A nanobody against a LysR-type helix-turn-helix domain

A cysteine, the only one in the target's sequence, lay on a mostly helical surface among small hydrophobic side chains, acids and lysines. That surface belonged to an HTH lysR-type domain-containing protein from Bacteroidota, and the binder was a nanobody of 118 residues. The structures and binding effects described here were estimated by computation, and only experiments could confirm them.

The target sequence: MLVTLRQLQYVIAVAETGSFSKAADLCSAEQSTVSQQVKAMEDRLGKSLFDRSKQPIIATEEGIIVVRQAREIVEKVEDMLKPFKKNPGA

The starting nanobody: QVKLEESGGGLVQAGGSLRLSCAASGRTDSLKITGWFRQTPGKERELVAAIKLRSGTAHYADSVKGRFTISRDNAKSTVYLQMNSLKPEDTAVYYCAAVPSLFLWKYWGPGTQVTVSS

Folding the sequences together gives this model.
């Protein structure tokens, strides 16, 4: 039962842009891939994260919570990797 | 590690123009995307425009498309938002934000007020 970092990034991008196509462009991905990966995550959770009937697309109540936690997870991953990529203040 | 500072906000009449600037300092070579969000009281922040810093490819919210233009000057580590044909509904605090790696708006400026009077 896995959620991937890529799926978290897509969920964040959709929430912030209100659009699967804009999110895909910003993530340098195909729109079909973003849509499929977000749907796969929603199926795994048993809950919709986005209300696709709205323009712009908005997060559901569950989506707001998941997006907030996804941002924290991605930030922790970025922080974990930072010392090994370069020496940011030495 | 990256500091963002907005400038260029102010009061303008409807139909007028403003140009916002977002100057980045620090480790700006790590940034991949810079964008502008806006927020009115009682509403969530809305992504207005974003630019991929390497390619220059720009994206816009539907509400501003055709009126606003985002651009960047790589030599100055600065991103601009040209706002034309301003409407009272464009009144908001505008925040510059930037994405270093993974898709995460990690760095935020303090915001600049834009007020469009009718």
């Amino acid at each position: 039962m896995l959620v991937t970092l890529r799926q978290l990034q897509y969920v964040i991008a959709v929430a912030e842009t209100g659009s699967f196509s804009k999110a895909a462009d910003l993530c340098s991905a195909e729109q079909s891939t973003v849509s499929q990966q977000v749907k796969a995550m929603e199926d795994r959770l048993g809950k919709s994260l986005f209300d696709r009937s709205k323009q712009p697309i908005i997060a559901t109540e569950e989506g707001i919570i998941v997006v907030r936690q996804a941002r924290e997870i991605v930030e922790k991953v970025e922080d974990m990797l930072k010392p090994f990529k370069k020496n940011p203040g030495a | 590690q990256v500091k963002l500072e907005e400038s260029g906000g102010g009061l303008v009449q409807a139909g007028g123009s403003l140009r916002l600037s977002c100057a980045a300092s620090g480790r700006t070579d790590s940034l991949k995307i810079t964008g502008w969000f806006r927020q009115t009281p009682g509403k969530e922040r809305e992504l207005v425009a974003a630019i991929k810093l390497r390619s220059g490819t720009a994206h816009y919210a539907d509400s501003v498309k055709g009126r606003f233009t985002i651009s960047r000057d790589n030599a100055k580590s600065t991103v601009y938002l040209q706002m034309n044909s301003l409407k009272p509904e464009d009144t908001a605090v505008y925040y510059c934000a930037a994405v270093p790696s993974l898709f995460l708006w990690k760095y935020w400026g303090p915001g600049t007020q834009v007020t469009v009077s009718s």

Residues are numbered sequentially along each chain, with no antibody numbering scheme. In the starting model, the nanobody's CDR2 rested near the target's Leu26, while CDR3 stretched from the cysteine, Cys27, to the helix bearing Glu78. Each step mutated the running best, initially the starting nanobody, and was compared with it.

Step 1. F103L was predicted to be harmful. In CDR3, Phe103 had nestled against the target's Gln9, Ile12, Ala13, Leu26 and Cys27. With leucine, the model found no reliable binding arrangement, perhaps because the smaller side chain could not cover that patch.

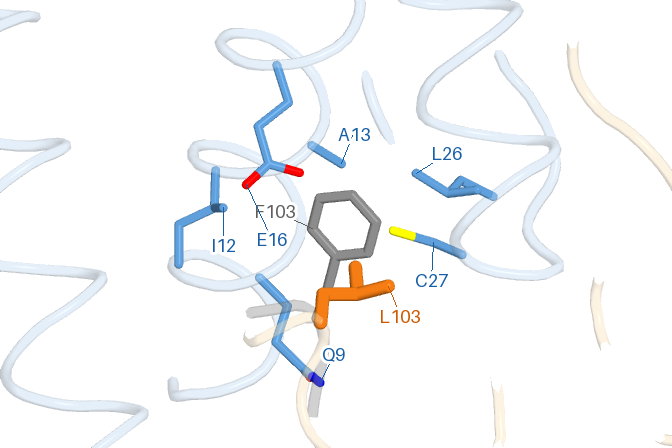
F103L beside the target's Ile12, Ala13, Leu26 and Cys27, with the old side chain gray, the new one orange and target residues blue. These views use one predicted model apiece and draw its polar contacts as dashes; a bond that most other predictions lack is treated as absent in the text.

Step 2. L102F left computed binding about level and was not kept. Leu102 in CDR3 had lain against the target's Gln9, Val74, Val77 and Glu78, whereas phenylalanine only grazed Gln9, Val74 and Glu78. The framework's Phe37 picked up contact with the target's Glu16, which may have compensated.

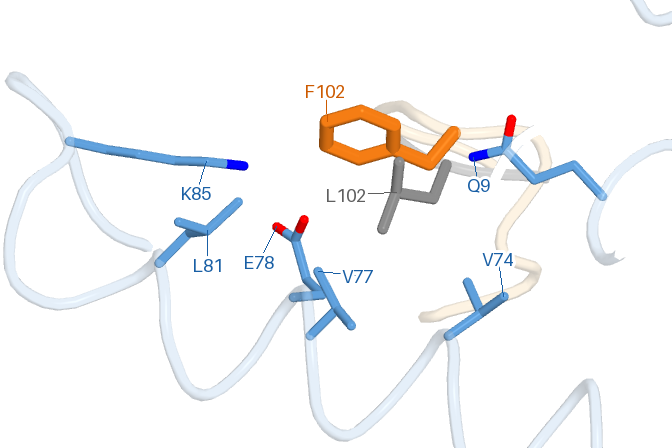
L102F with the target's Gln9, Val74, Val77 and Glu78.

Step 3. F103R came out behind in the prediction. The ring's contacts around the target's Ile12 and Cys27 gave way to an uncertain complex. Arginine is long but charged, and probably suited this largely nonpolar patch poorly.

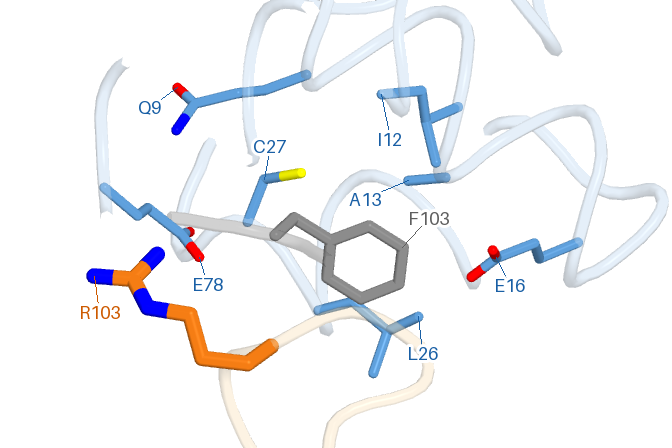
F103R with the target's Gln9, Ile12, Leu26 and Cys27.

Step 4. With W105Y, computed binding went down. Trp105 in CDR3 had both leaned on the target's Glu16 and hydrogen-bonded to it, while the tyrosine variant could not be placed with confidence. Tyrosine can also donate a hydrogen bond, so tryptophan's size or geometry may have mattered.

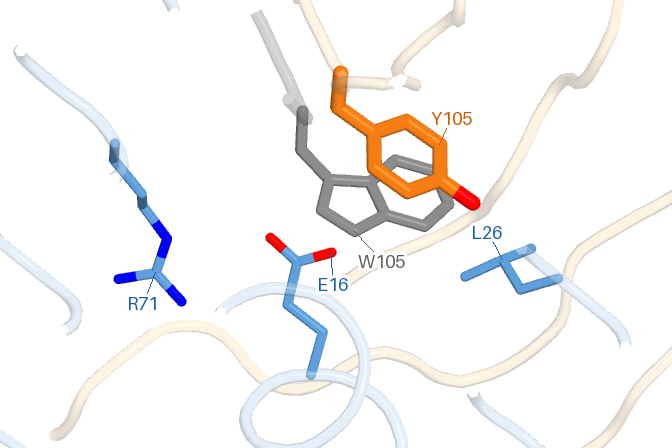
W105Y with the target's Glu16, Leu26 and Arg71.

Step 5. D29E/I33S/K106R was expected to be a weaker binder. In CDR1, Asp29 had formed a salt bridge with the target's Lys86, and Ile33 had touched Leu26. In CDR3, Lys106 had paired with the target's Asp79. No dependable complex emerged, and the loss could not be assigned to any one mutation.

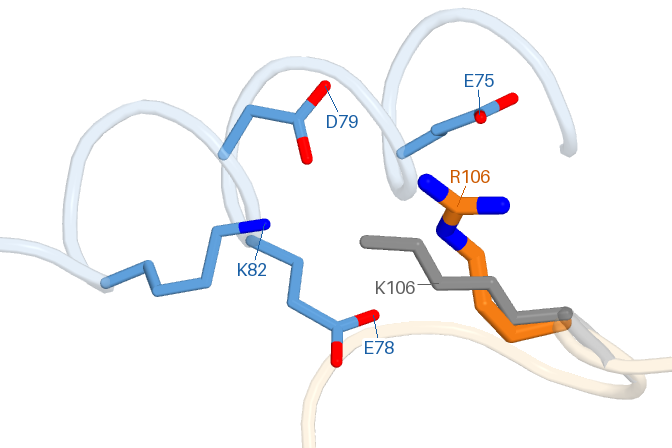
K106R, overlaid on the earlier pose, with the target's Glu75, Glu78, Asp79 and Lys82.

Step 6. L102I was predicted to be harmful. Leucine had fitted against the target's Val74 and Val77, but its isomer yielded no trustworthy pose. Since phenylalanine had been tolerated, isoleucine's branching next to the backbone was a plausible cause. The starting nanobody remained the running best.

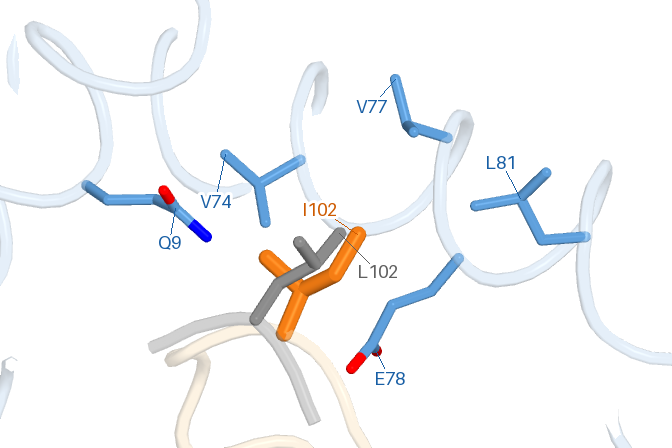
L102I with the target's Gln9, Val74, Val77 and Glu78.

Step 7. H59I/F103V/W105N came out behind in the prediction. It replaced CDR2's His59, which had rested on the target's Asp25 and Leu26, along with both large CDR3 aromatics. The resulting pose was unreliable. This echoed the earlier losses at 103 and 105 but said nothing separate about His59.

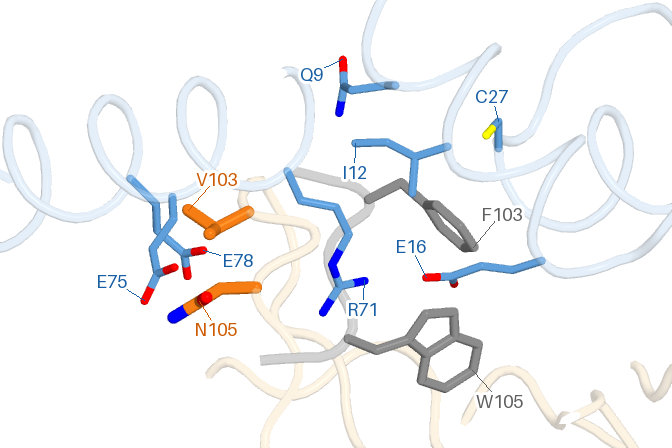
F103V/W105N, overlaid on the earlier pose, with the target's Ile12, Glu16 and Cys27.

Step 8. L104N raised computed binding and became the running best. Leu104 in CDR3 had touched the target's Arg71, Val74 and Glu75, of which asparagine retained only Val74. Elsewhere, Phe37 met the target's Glu16, Trp105 lost its hydrogen bond, and Arg27 no longer sat near the target's like-charged Lys86. A polar amide may have suited these charged surroundings better, though the contacts gave no clear explanation.

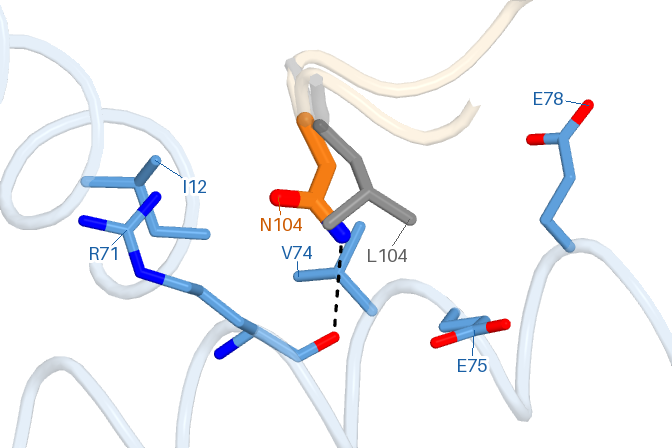
L104N with the target's Arg71, Val74, Glu75 and Glu78.

Step 9. K32R sent computed binding sharply down and was dropped. Lys32 in CDR1 had made no lasting contact with the target, yet the arginine variant had no convincing pose. The contacts did not explain this.

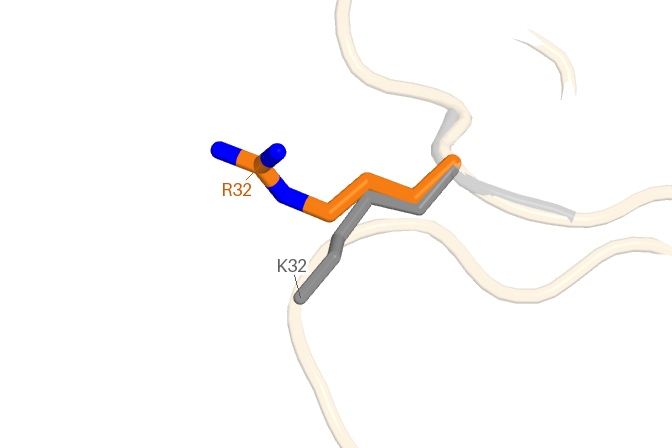
K32R, overlaid on the earlier pose, with no target residue near enough to draw.

Step 10. S101W was predicted to be very harmful. Ser101 in CDR3 had hydrogen-bonded to the target's Glu78 and Lys85, with its backbone also engaging Glu78. Tryptophan left the complex undefined, probably because a bulky ring could not replace a small hydroxyl at such close quarters.

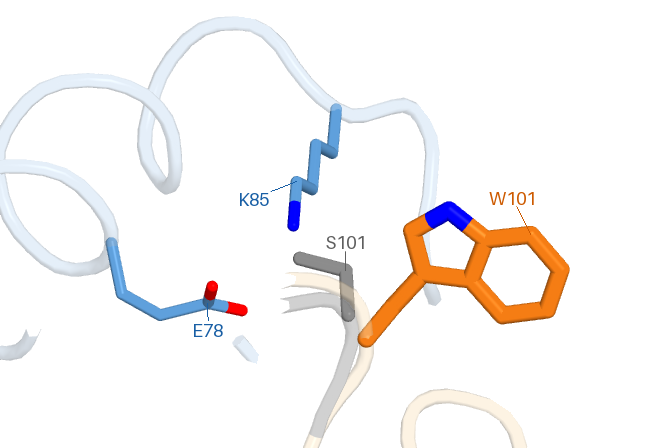
S101W, overlaid on the earlier pose, with the target's Glu78 and Lys85.

Step 11. K32R/I33L/P100E was expected to be a stronger binder, and all three mutations were carried forward. Arg32 held no stable contact, and Leu33 touched the target's Leu26 as isoleucine had. In CDR3, Glu100 put a negative charge near the target's Glu78, where proline had packed, normally an unfavorable exchange. His59 gained contact with the target's Thr17. The source of the gain was unclear, but K32R, so costly alone, was tolerated in this company.

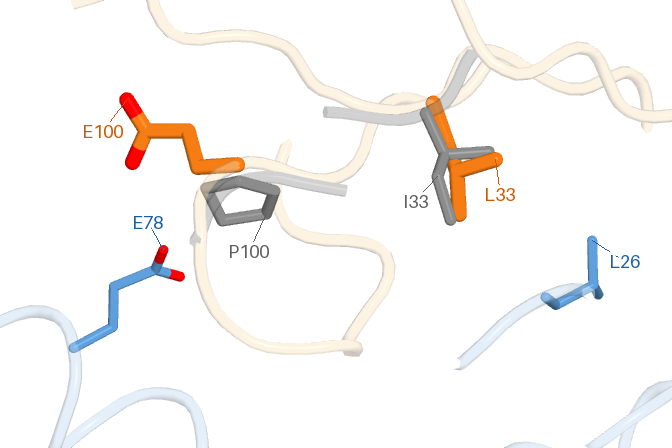
P100E/I33L with the target's Leu26 and Glu78.

Step 12. L102E was predicted to be harmless but no help, so leucine stayed. Glutamate gave up leucine's contacts with the target's Leu5, Val74, Val77 and Glu78, and merely brushed Arg6 and Gln9. New salt bridges, from the nanobody's Glu44 to the target's Arg68 and from Lys106 to the target's Glu78, may have offset the lost packing.

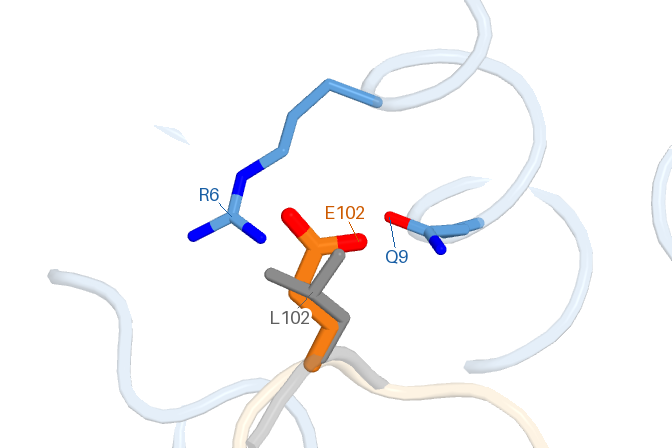
L102E with the target's Arg6 and Gln9, the old binder overlaid on the new pose.

Step 13. S101W/F103R/Y107H fell far behind in the prediction. Ser101's hydrogen bonds and Phe103's packing were both at stake, while Tyr107 in CDR3 had only skimmed the target's Lys82. The model settled on no credible complex. The first two mutations had each been harmful alone, so little could be concluded about Y107H.

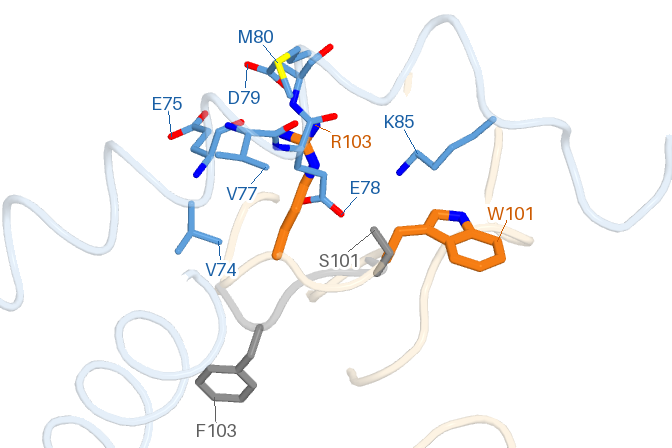
F103R/S101W, overlaid on the earlier pose, with the target's Val74, Val77, Glu78 and Lys85.

Step 14. R32K/E100A/K106R came out about even in the prediction and was not adopted. Position 32 still lacked a stable contact, and Ala100 removed the like-charge pairing with the target's Glu78. Arg106 kept the salt bridge to the target's Asp79 and added a hydrogen bond to Glu75's backbone. His59, however, traded the target's Thr17 and Lys22 for Asp25, so gains and losses may have cancelled.

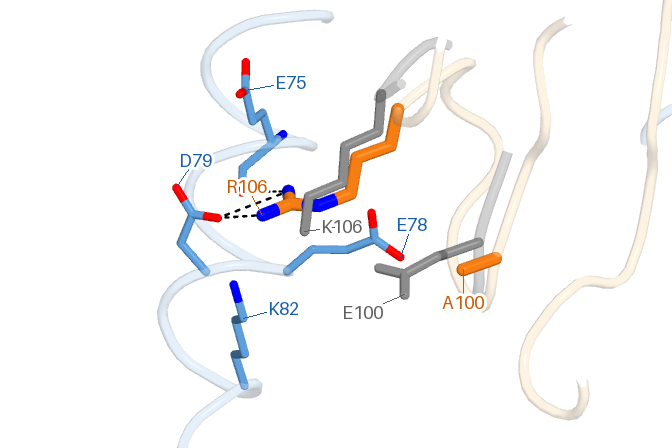
K106R/E100A with the target's Glu75, Glu78, Asp79 and Lys82.

Step 15. T34V/A58T/V99E was predicted to be helpful and became the running best. These positions, one in each CDR, made no persistent target contact before or after. Elsewhere, Lys52 gained contact with the target's Leu26 and a hydrogen bond to Ser28, and Phe103 reached Glu16, while the backbone hydrogen bonds from Ser101 and Leu102 to the target's Glu78 disappeared. The mutations may have acted indirectly, by adjusting the loops, and none could be credited alone.

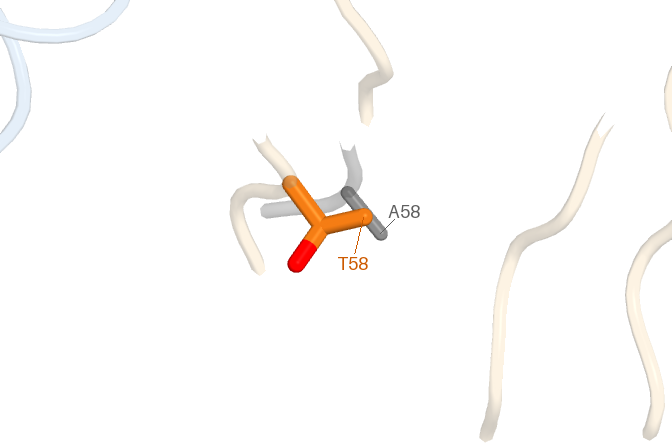
A58T, with no target residue near enough to draw.

Step 16. With K106R alone, computed binding went up, and the mutation was kept. In the running best, Lys106 had sat near the target's like-charged Lys85 without a salt bridge. Arginine formed salt bridges with the target's Glu75 and Asp79 and lay against Glu78, despite being close to Lys82. Asn104 also gained a hydrogen bond to Glu75. Arginine's broad guanidinium group probably spanned the acids better, a benefit that companion mutations or a different background may have hidden in steps 5 and 14.

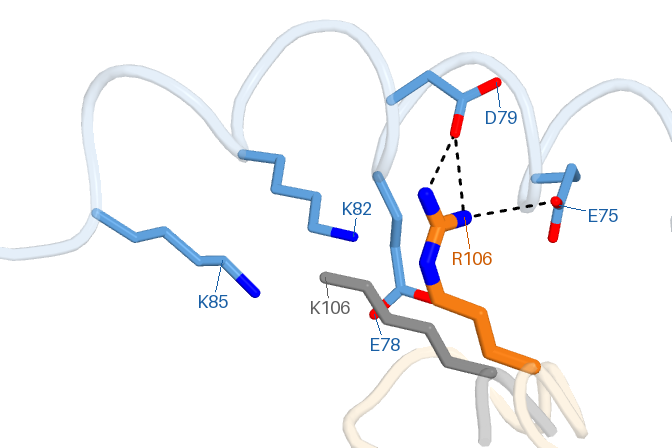
K106R with the target's Glu75, Glu78, Asp79, Lys82 and Lys85.

The best design overall carried K32R/I33L/T34V/A58T/V99E/P100E/L104N/K106R. It was expected to be a far stronger binder than the starting nanobody, and its interface was modelled with confidence.

Its sequence: QVKLEESGGGLVQAGGSLRLSCAASGRTDSLRLVGWFRQTPGKERELVAAIKLRSGTTHYADSVKGRFTISRDNAKSTVYLQMNSLKPEDTAVYYCAAEESLFNWRYWGPGTQVTVSS

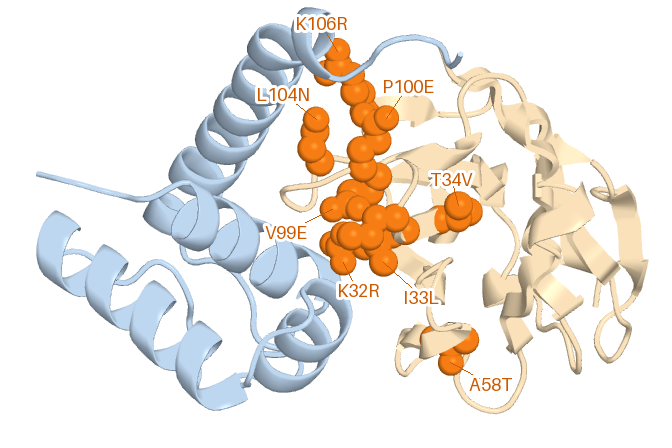
The final complex, with the target pale blue, the nanobody pale orange and side chains that differ from the start as orange spheres.

What did this target want from a binder? The predictions favored large aromatics in CDR3: Phe103 over the target's Ile12, Ala13, Leu26 and Cys27, and Trp105 hydrogen-bonded to Glu16. Facing the target's acidic Glu75, Glu78 and Asp79, they favored a small hydroxyl at 101, an amide at 104 and arginine at 106. Leucine at 102 covered the target's Val74 and Val77, though phenylalanine and glutamate fared similarly.

In the final model, the nanobody's Lys52 and His59 flanked the target's Leu26, and the framework's Tyr60 and Asp62 held the target's Lys22, but none was tested alone. The predictions argued against smaller or charged side chains at 103, tyrosine at 105, tryptophan's bulk at 101 and isoleucine at 102. Arginine at 32 depended on its neighbors, a reminder that residues without steady target contacts could still shift computed binding either way.